# Fitting a nanobody to a FAS1-like dehydratase domain

A histidine sat on one strand of the target, flanked by an isoleucine and an alanine. The starting nanobody met it in two ways, resting a leucine against it and forming hydrogen bonds to its backbone. The target was a FAS1-like dehydratase domain-containing protein from Negativicutes, and the sequence used may represent just one domain of it.

Target sequence: MLGRCFVMKVRFADVDLDKEYPEKEYVITEGKIREYLAAVGDMNPIYEEKKLVPPALAAVFTRWEALTDEELLDGTIHAGQAFHYRKPLHWGEKVILSGKVVEKAEKRGLKFVVREVEARTEAGEPAITSRITVILPE

Starting nanobody: EVQLVESGGGLVQPGGSLRLSCAASGGNPDDNVMGWFRQAPGKEREFVAAINTILGQTAYADSVKGRFTISADNSKNTAYLQMNSLKPEDTAVYYCAKNFMDPNFDWGQGTLVTVSS

In silico complex, binder last:
Amino acid sequence: MLGRCFVMKVRFADVDLDKEYPEKEYVITEGKIREYLAAVGDMNPIYEEKKLVPPALAAVFTRWEALTDEELLDGTIHAGQAFHYRKPLHWGEKVILSGKVVEKAEKRGLKFVVREVEARTEAGEPAITSRITVILPE
Amino acid sequence: EVQLVESGGGLVQPGGSLRLSCAASGGNPDDNVMGWFRQAPGKEREFVAAINTILGQTAYADSVKGRFTISADNSKNTAYLQMNSLKPEDTAVYYCAKNFMDPNFDWGQGTLVTVSS
Repeated sequence: MLGRCFVMKVRFADVDLDKEYPEKEYVITEGKIREYLAAVGDMNPIYEEKKLVPPALAAVFTRWEALTDEELLDGTIHAGQAFHYRKPLHWGEKVILSGKVVEKAEKRGLKFVVREVEARTEAGEPAITSRITVILPE
Repeated sequence: EVQLVESGGGLVQPGGSLRLSCAASGGNPDDNVMGWFRQAPGKEREFVAAINTILGQTAYADSVKGRFTISADNSKNTAYLQMNSLKPEDTAVYYCAKNFMDPNFDWGQGTLVTVSS
């Protein structure tokens, strides 16, 4: 009996700019923040003093593979990543994570896909947007 | 403002090997992808191979898989293309490329590879 979701390896031809992905809630707990700060050795007191989420922690909770059941094909090249920080987040805050493909293009024989994960506050305000560009083999 | 200098081209017989080099200078230090394209006479420039020099990921055109290997030496800011089992259809000018996120790419001057009996 299978207890796991099916994981899909997505070919370039099957990338769908109109596909809707389920949203996920994510609570940025004090425990997660303290684990992150310890793991990276960041001793800056402002995070605890102001109860601020370290901006780089976004890389942990905005991963496409954590939000979707999609897996990259072998031979995929990570071509770049950009974060856009619109407003600070605080310890214990819940964010709503959503994902979409924002660009699909073939240039000079290369297959580019840009995927976006956005973290919004419970009030619906965008806080962090992560965009990852990959080059797919097929 | 990145400069790319290819070297290592030449004349080789079918079945032979060549190693191309591309030395990069200047440019954006956050640009971690280097690659090779080639252009045969009368044809459009086509992708050959690419490497993410930090993560070690590689990609190859189907026509060269198993015969060509791309690698990088970050201390020299240089990418290499080891070309084995060369065929006449590999004859082309080989161009190094960088800045893959820019639609215009950054290109070197090219190095000619001729595979002929």

All structures here were predicted, and the effect of each replacement was judged from a calculation on the modelled interface, with nothing measured in the lab. Residues are numbered sequentially along each chain, without an antibody numbering scheme.

The nanobody's first two binding loops, CDR1 and CDR2, lay along the target strand carrying Ile77, His78 and Ala79. CDR3 reached from Ala79 across to the target's Leu110 and Ile135, while framework aromatics met Arg108 and Leu110. Each variant was built from the baseline, the best design up to that point, and compared with it.

## The His78 contact and the surrounding loops

L55F replaced the CDR2 leucine that lay against the target's His78. The variant was predicted to bind more weakly. It had no reliable docked position, so its contacts could not be read. An aromatic ring can stack on histidine, but phenylalanine is larger and flatter than leucine and may have fitted this spot less well.

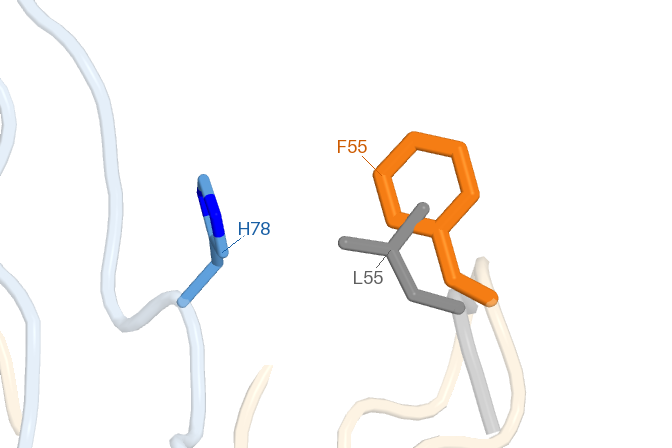
The L55F replacement beside the target's His78, with the old side chain in gray, the new one in orange and the target in blue. Here and below, any dashes link polar atoms that lie close in one sampled model; a bond that most other predictions lack is treated as absent in the text.

N104Y changed a CDR3 asparagine that only grazed the target's Arg108. The calculation rated it about level with the baseline, which stayed as it was. Tyrosine can pair its ring with an arginine, but this one made no consistent contact with the target, probably explaining why so different a side chain mattered so little.

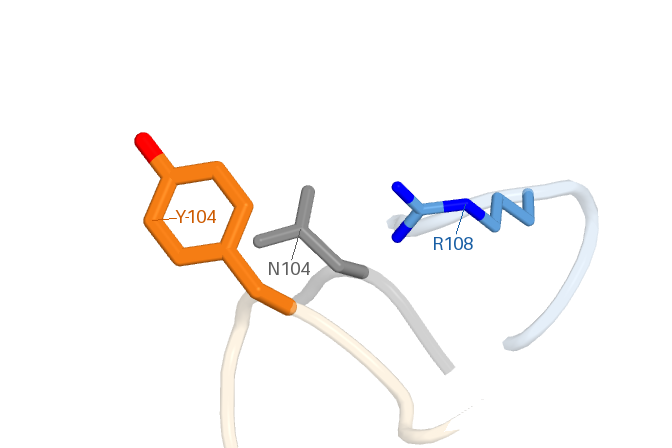
The N104Y replacement, shown with the target's Arg108.

T53P/D102N altered a threonine in CDR2 and an aspartate in CDR3, neither of which was in steady contact with the target. This variant was favored by the calculation and became the baseline. The new residues did not settle against the target either, so the contacts left the gain unexplained. Proline may have stiffened CDR2 in a useful shape, or losing a negative charge may have helped CDR3, but the two replacements were never tried separately.

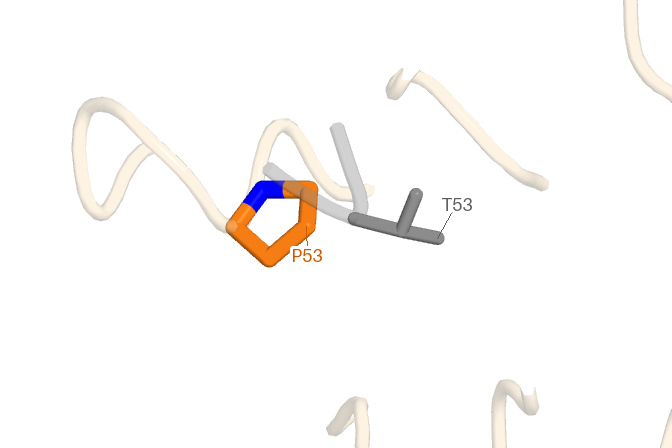
The T53P replacement, with no target residue close enough to be drawn.

## Across the Ile77 to Ala79 strand

L55Y/F100M changed both the binder's leucine at His78 and its CDR3 phenylalanine, which rested on the target's Leu110 and Ile135. The result was a much poorer predicted binder. Tyr55 still lay against His78, but Met100 only brushed the target's Leu110 and Phe112 and no longer held Ile135. The framework's Phe37 gained contact with Leu110. A flexible methionine may have covered this hydrophobic patch less well than a broad ring, although the tyrosine could have shared the blame.

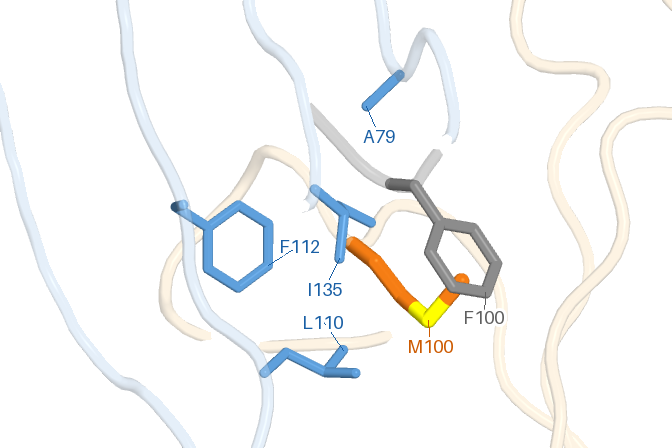
F100M, shown with the target's Ala79, Leu110, Phe112 and Ile135.

In Q57I/M101H, the replaced CDR2 glutamine had leaned on the target's Ile77 and hydrogen-bonded to the backbone of His78. The replaced CDR3 methionine had lain across Ala79, Gly80 and Thr133. The calculation strongly disfavored the pair and gave no dependable arrangement of the complex. Isoleucine has no side-chain group for hydrogen bonding, and histidine is more polar and less pliable than methionine. Either change could have been costly.

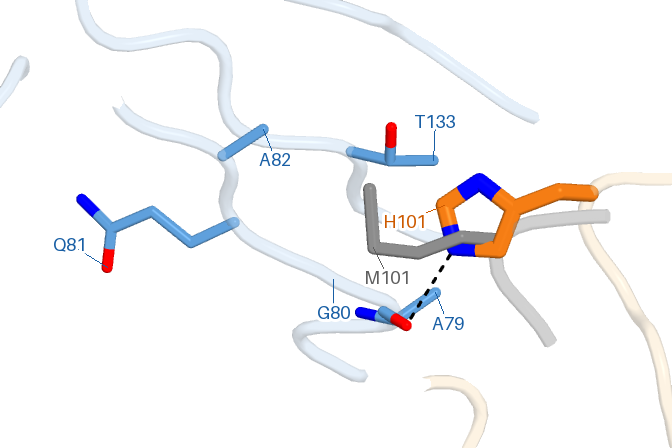
M101H, shown with the target's Ala79, Gly80, Gln81, Ala82 and Thr133.

V33I added one carbon to the CDR1 valine that sat against the target's Ile77 and Ala79. Predicted binding became far weaker, and the nanobody could no longer be placed with confidence. Since both side chains are hydrophobic and branch next to the backbone, the likeliest reading was that valine already filled the available room.

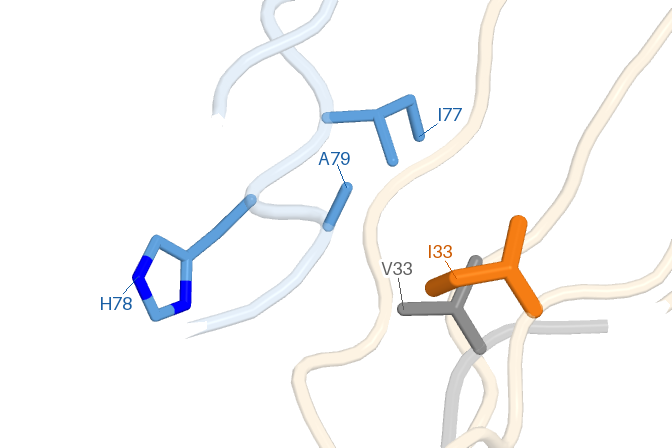
V33I beside the target's Ile77, His78 and Ala79.

## CDR3 at Leu110 and Ile135

F100Y put a hydroxyl on the binder ring that rested on the target's Leu110 and Ile135. It was heavily disfavored by the calculation, and no trustworthy binding geometry emerged. Those hydrocarbon side chains offer a hydroxyl no hydrogen-bond partner, so the extra length and polarity may have been awkward to accommodate.

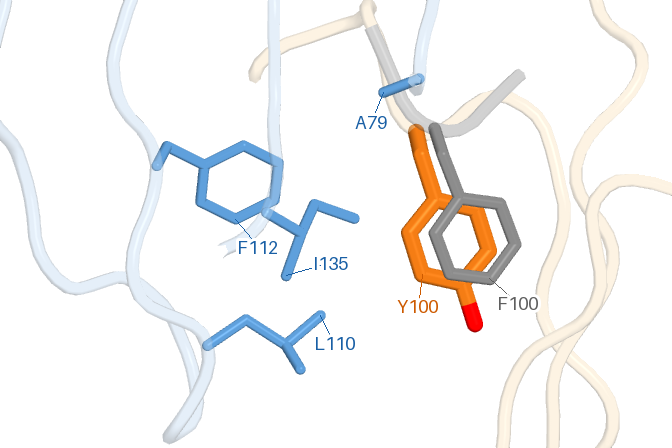
F100Y, shown with the target's Ala79, Leu110, Phe112 and Ile135.

F100V exchanged that same ring on Leu110 and Ile135 for a short, branched side chain. This variant was predicted to bind much more weakly, with its position on the target left uncertain. Valine kept the site nonpolar but probably lacked the reach to cover both target residues, suggesting that hydrophobicity alone was not enough.

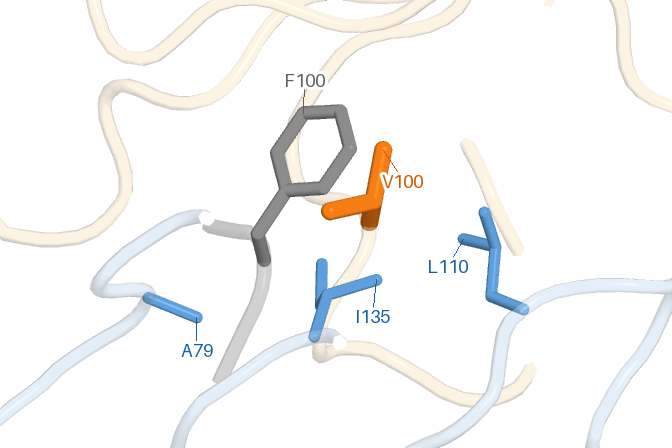
F100V, shown with the target's Ala79, Leu110 and Ile135.

L55M/F100Y combined a methionine in place of the binder's leucine at His78 with a tyrosine in place of its phenylalanine at Leu110 and Ile135. It was a poorer predicted binder than the baseline, though the drop was smaller than for F100Y alone. Met55 stayed against His78 and Tyr100 reached both Leu110 and Ile135, while the binder's Met101 lost the target's Thr133. Tyrosine could therefore occupy the patch in a model, perhaps at some cost to the surrounding fit. The contacts did not reveal why adding Met55 softened the loss.

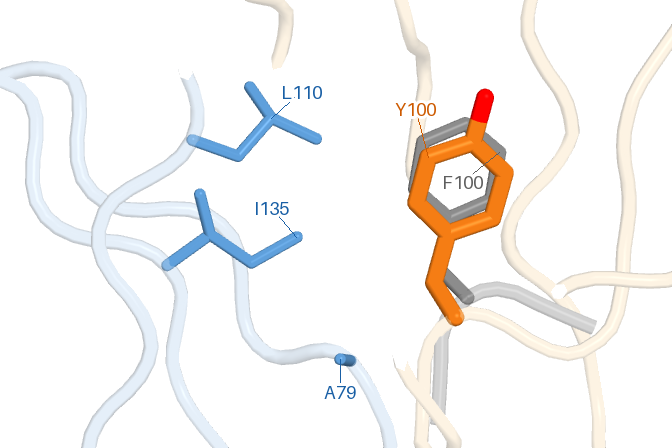
F100Y in the L55M/F100Y variant, shown with the target's Ala79, Leu110 and Ile135.

## CDR2 along Ile77 and His78

Q57I/A59Y replaced two CDR2 residues that touched the target's Ile77, the glutamine also supplying a hydrogen bond to the His78 backbone. The calculation disfavored this variant. Ile57 made no lasting contact, while Tyr59 lay on the target's Thr76 and Ile77 and took over the bond to His78.

Other contacts shifted too. The binder's Val33 lost Ile77, its Phe47 moved from Leu110 to Ile77, its Phe37 gained Leu110, and its Pro103 reached the target's Phe112. The bulky tyrosine may have nudged the nanobody into a less suitable position, though its effect could not be separated from the loss of glutamine. Supplying the hydrogen bond from another residue was not enough to preserve the predicted binding.

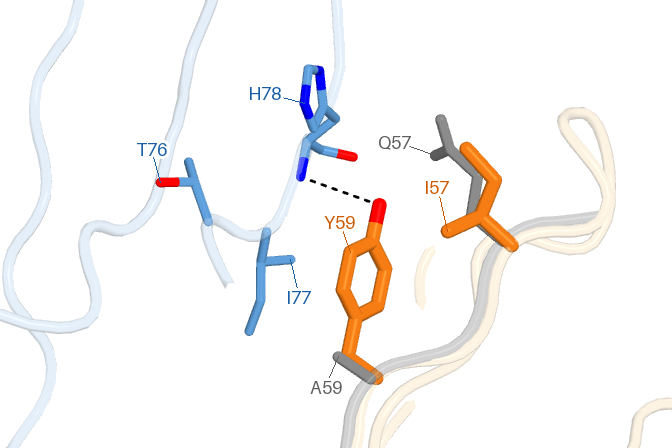
A59Y and Q57I with the target's Thr76, Ile77 and His78, the old binder laid onto the new pose.

L55K/Q57H changed the binder's leucine against His78 along with the glutamine that touched Ile77 and bonded to the His78 backbone. The variant was a far poorer predicted binder and lacked a convincing docked structure. Lysine brought a charge to a contact that had been made by a nonpolar side chain. Histidine can form hydrogen bonds, but its ring may not have reached the backbone as glutamine did. Neither explanation was tested on its own.

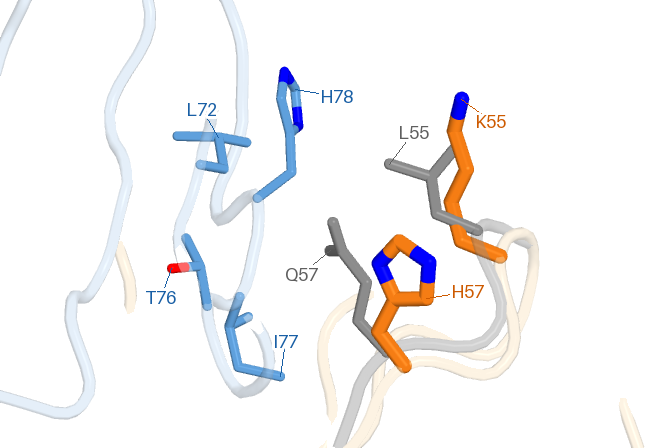
Q57H and L55K with the target's Leu72, Thr76, Ile77 and His78, the variant laid onto the earlier design's pose.

I51R/F100S replaced a CDR2 isoleucine at the very edge of contact with the target's Ile77, together with the CDR3 ring on Leu110 and Ile135. Predicted binding weakened sharply, and the model could not settle on a placement. Small, polar serine probably left the hydrophobic patch uncovered, in keeping with the valine result. Arginine may have added trouble of its own, since isoleucine at this position commonly packs into the nanobody's fold.

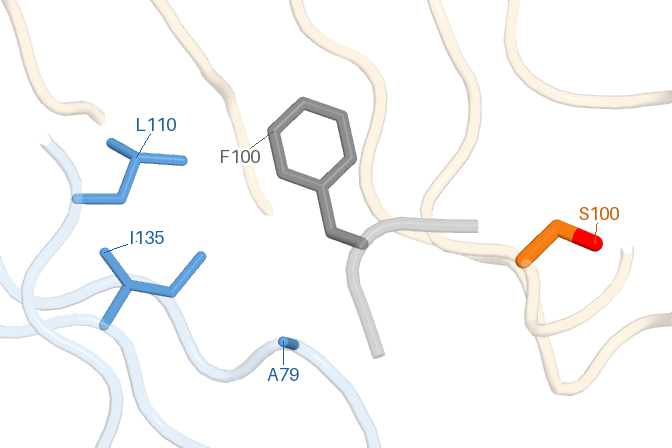
F100S with the target's Ala79, Leu110 and Ile135, the variant laid onto the earlier design's pose.

## Ile77 and the surface around Arg108

T58I/F105Y changed a CDR2 threonine that skimmed the target's Gly75 and Ile77, and a CDR3 phenylalanine nestled against Arg108, Leu110 and Phe112. The pair was strongly disfavored by the calculation, with no credible complex to inspect. A new hydroxyl may have fitted badly among those largely nonpolar contacts, but the bulkier, nonpolar Ile58 might equally have disturbed CDR2.

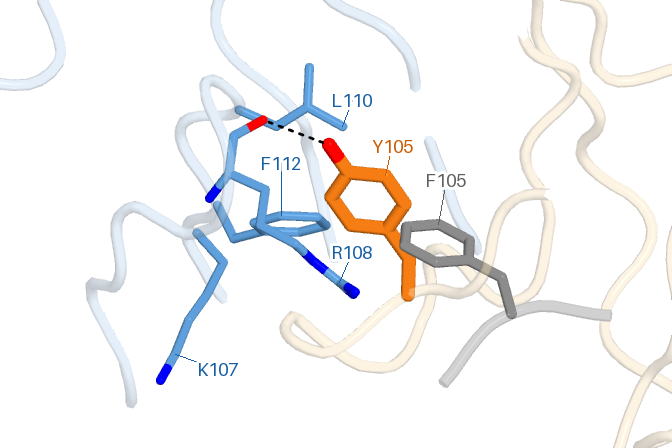
F105Y, shown with the target's Lys107, Arg108, Leu110 and Phe112.

V33Q put a longer, polar side chain in place of the CDR1 valine against the target's Ile77 and Ala79. It was predicted to bind far more weakly, and its orientation on the target was unresolved. Together with V33I, this suggested a tight space that accepted extra length poorly, whether polar or nonpolar.

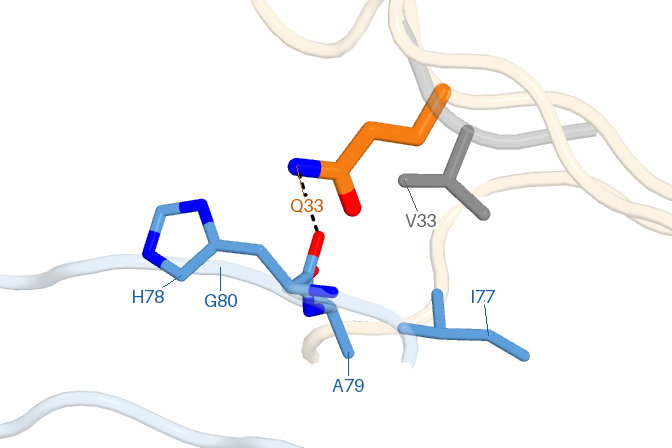
V33Q beside the target's Ile77, His78, Ala79 and Gly80.

P103M replaced the CDR3 proline that rested on the target's Lys107. This variant was predicted to bind more tightly and became the baseline. Met103 kept the Lys107 contact and also reached the target's Phe112, although the binder's Met101 lost Thr133. Methionine's long, flexible side chain suits both an aromatic ring and the hydrocarbon stem of a lysine, so the added packing plausibly accounted for the gain. Removing proline's backbone constraint may also have helped.

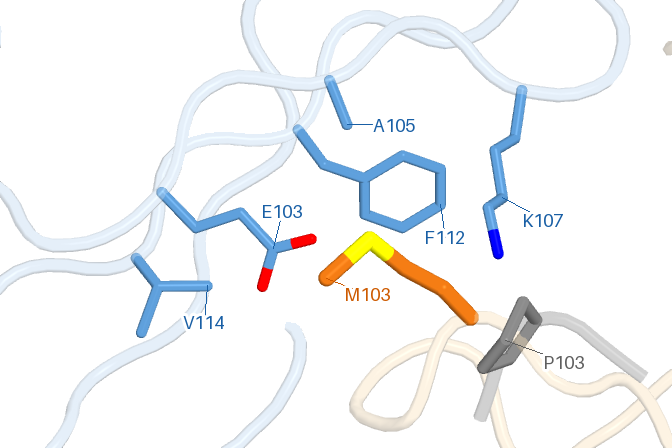
P103M, shown with the target's Glu103, Ala105, Lys107, Phe112 and Val114.

## The whole interface

The best design carried T53P/D102N/P103M. It was a much better predicted binder than the starting nanobody, although confidence in its modelled interface was only moderate.

Final nanobody: EVQLVESGGGLVQPGGSLRLSCAASGGNPDDNVMGWFRQAPGKEREFVAAINPILGQTAYADSVKGRFTISADNSKNTAYLQMNSLKPEDTAVYYCAKNFMNMNFDWGQGTLVTVSS

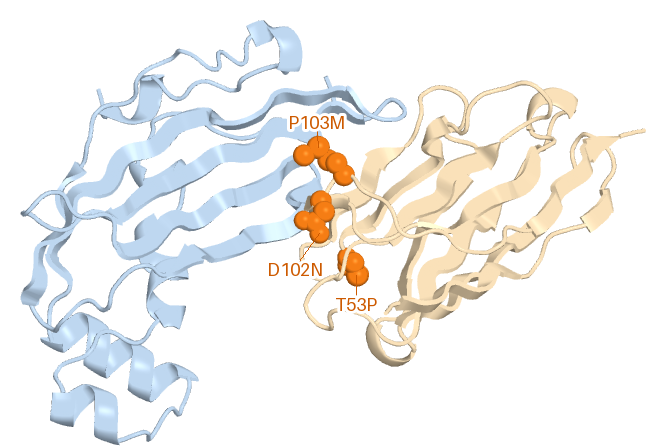
The final complex, with the target in pale blue, the binder in pale orange and the side chains that differ from the start as orange spheres.

Along the target's histidine strand, the predictions favored compact packing and backbone hydrogen bonds. The binder's Val33 fitted against Ile77 and Ala79, Ala59 against Ile77, and Leu55 against His78. Its Asn52 and Gln57 both bonded to the His78 backbone, with Gln57 also bonding to that of Thr76 in the final model.

Across the rest of the site, they favored sizeable nonpolar side chains. The binder's Phe100 covered Leu110 and Ile135, and its Phe105 met Arg108 and Phe112. Flexible methionines lay on either side of the patch, Met101 along the target's Ala79 to Gln81 and Met103 on Lys107 and Phe112. From the framework, Phe47 touched Leu110, while Phe37 and Trp107 lay against Arg108. The binder's Arg45 also sat near Arg108, a possible repulsion that no variant tested.

The clearest things to avoid, by these predictions, were a larger side chain at binder position 33, a smaller or hydroxyl-bearing one at 100, and phenylalanine at 55. Variants replacing Gln57, Met101 or Phe105 were also disfavored, though always with a second replacement present. The calculation favored keeping those contacts intact, retaining Pro53 and Asn102 as a pair, and extending nonpolar contact from position 103 toward the target's Phe112.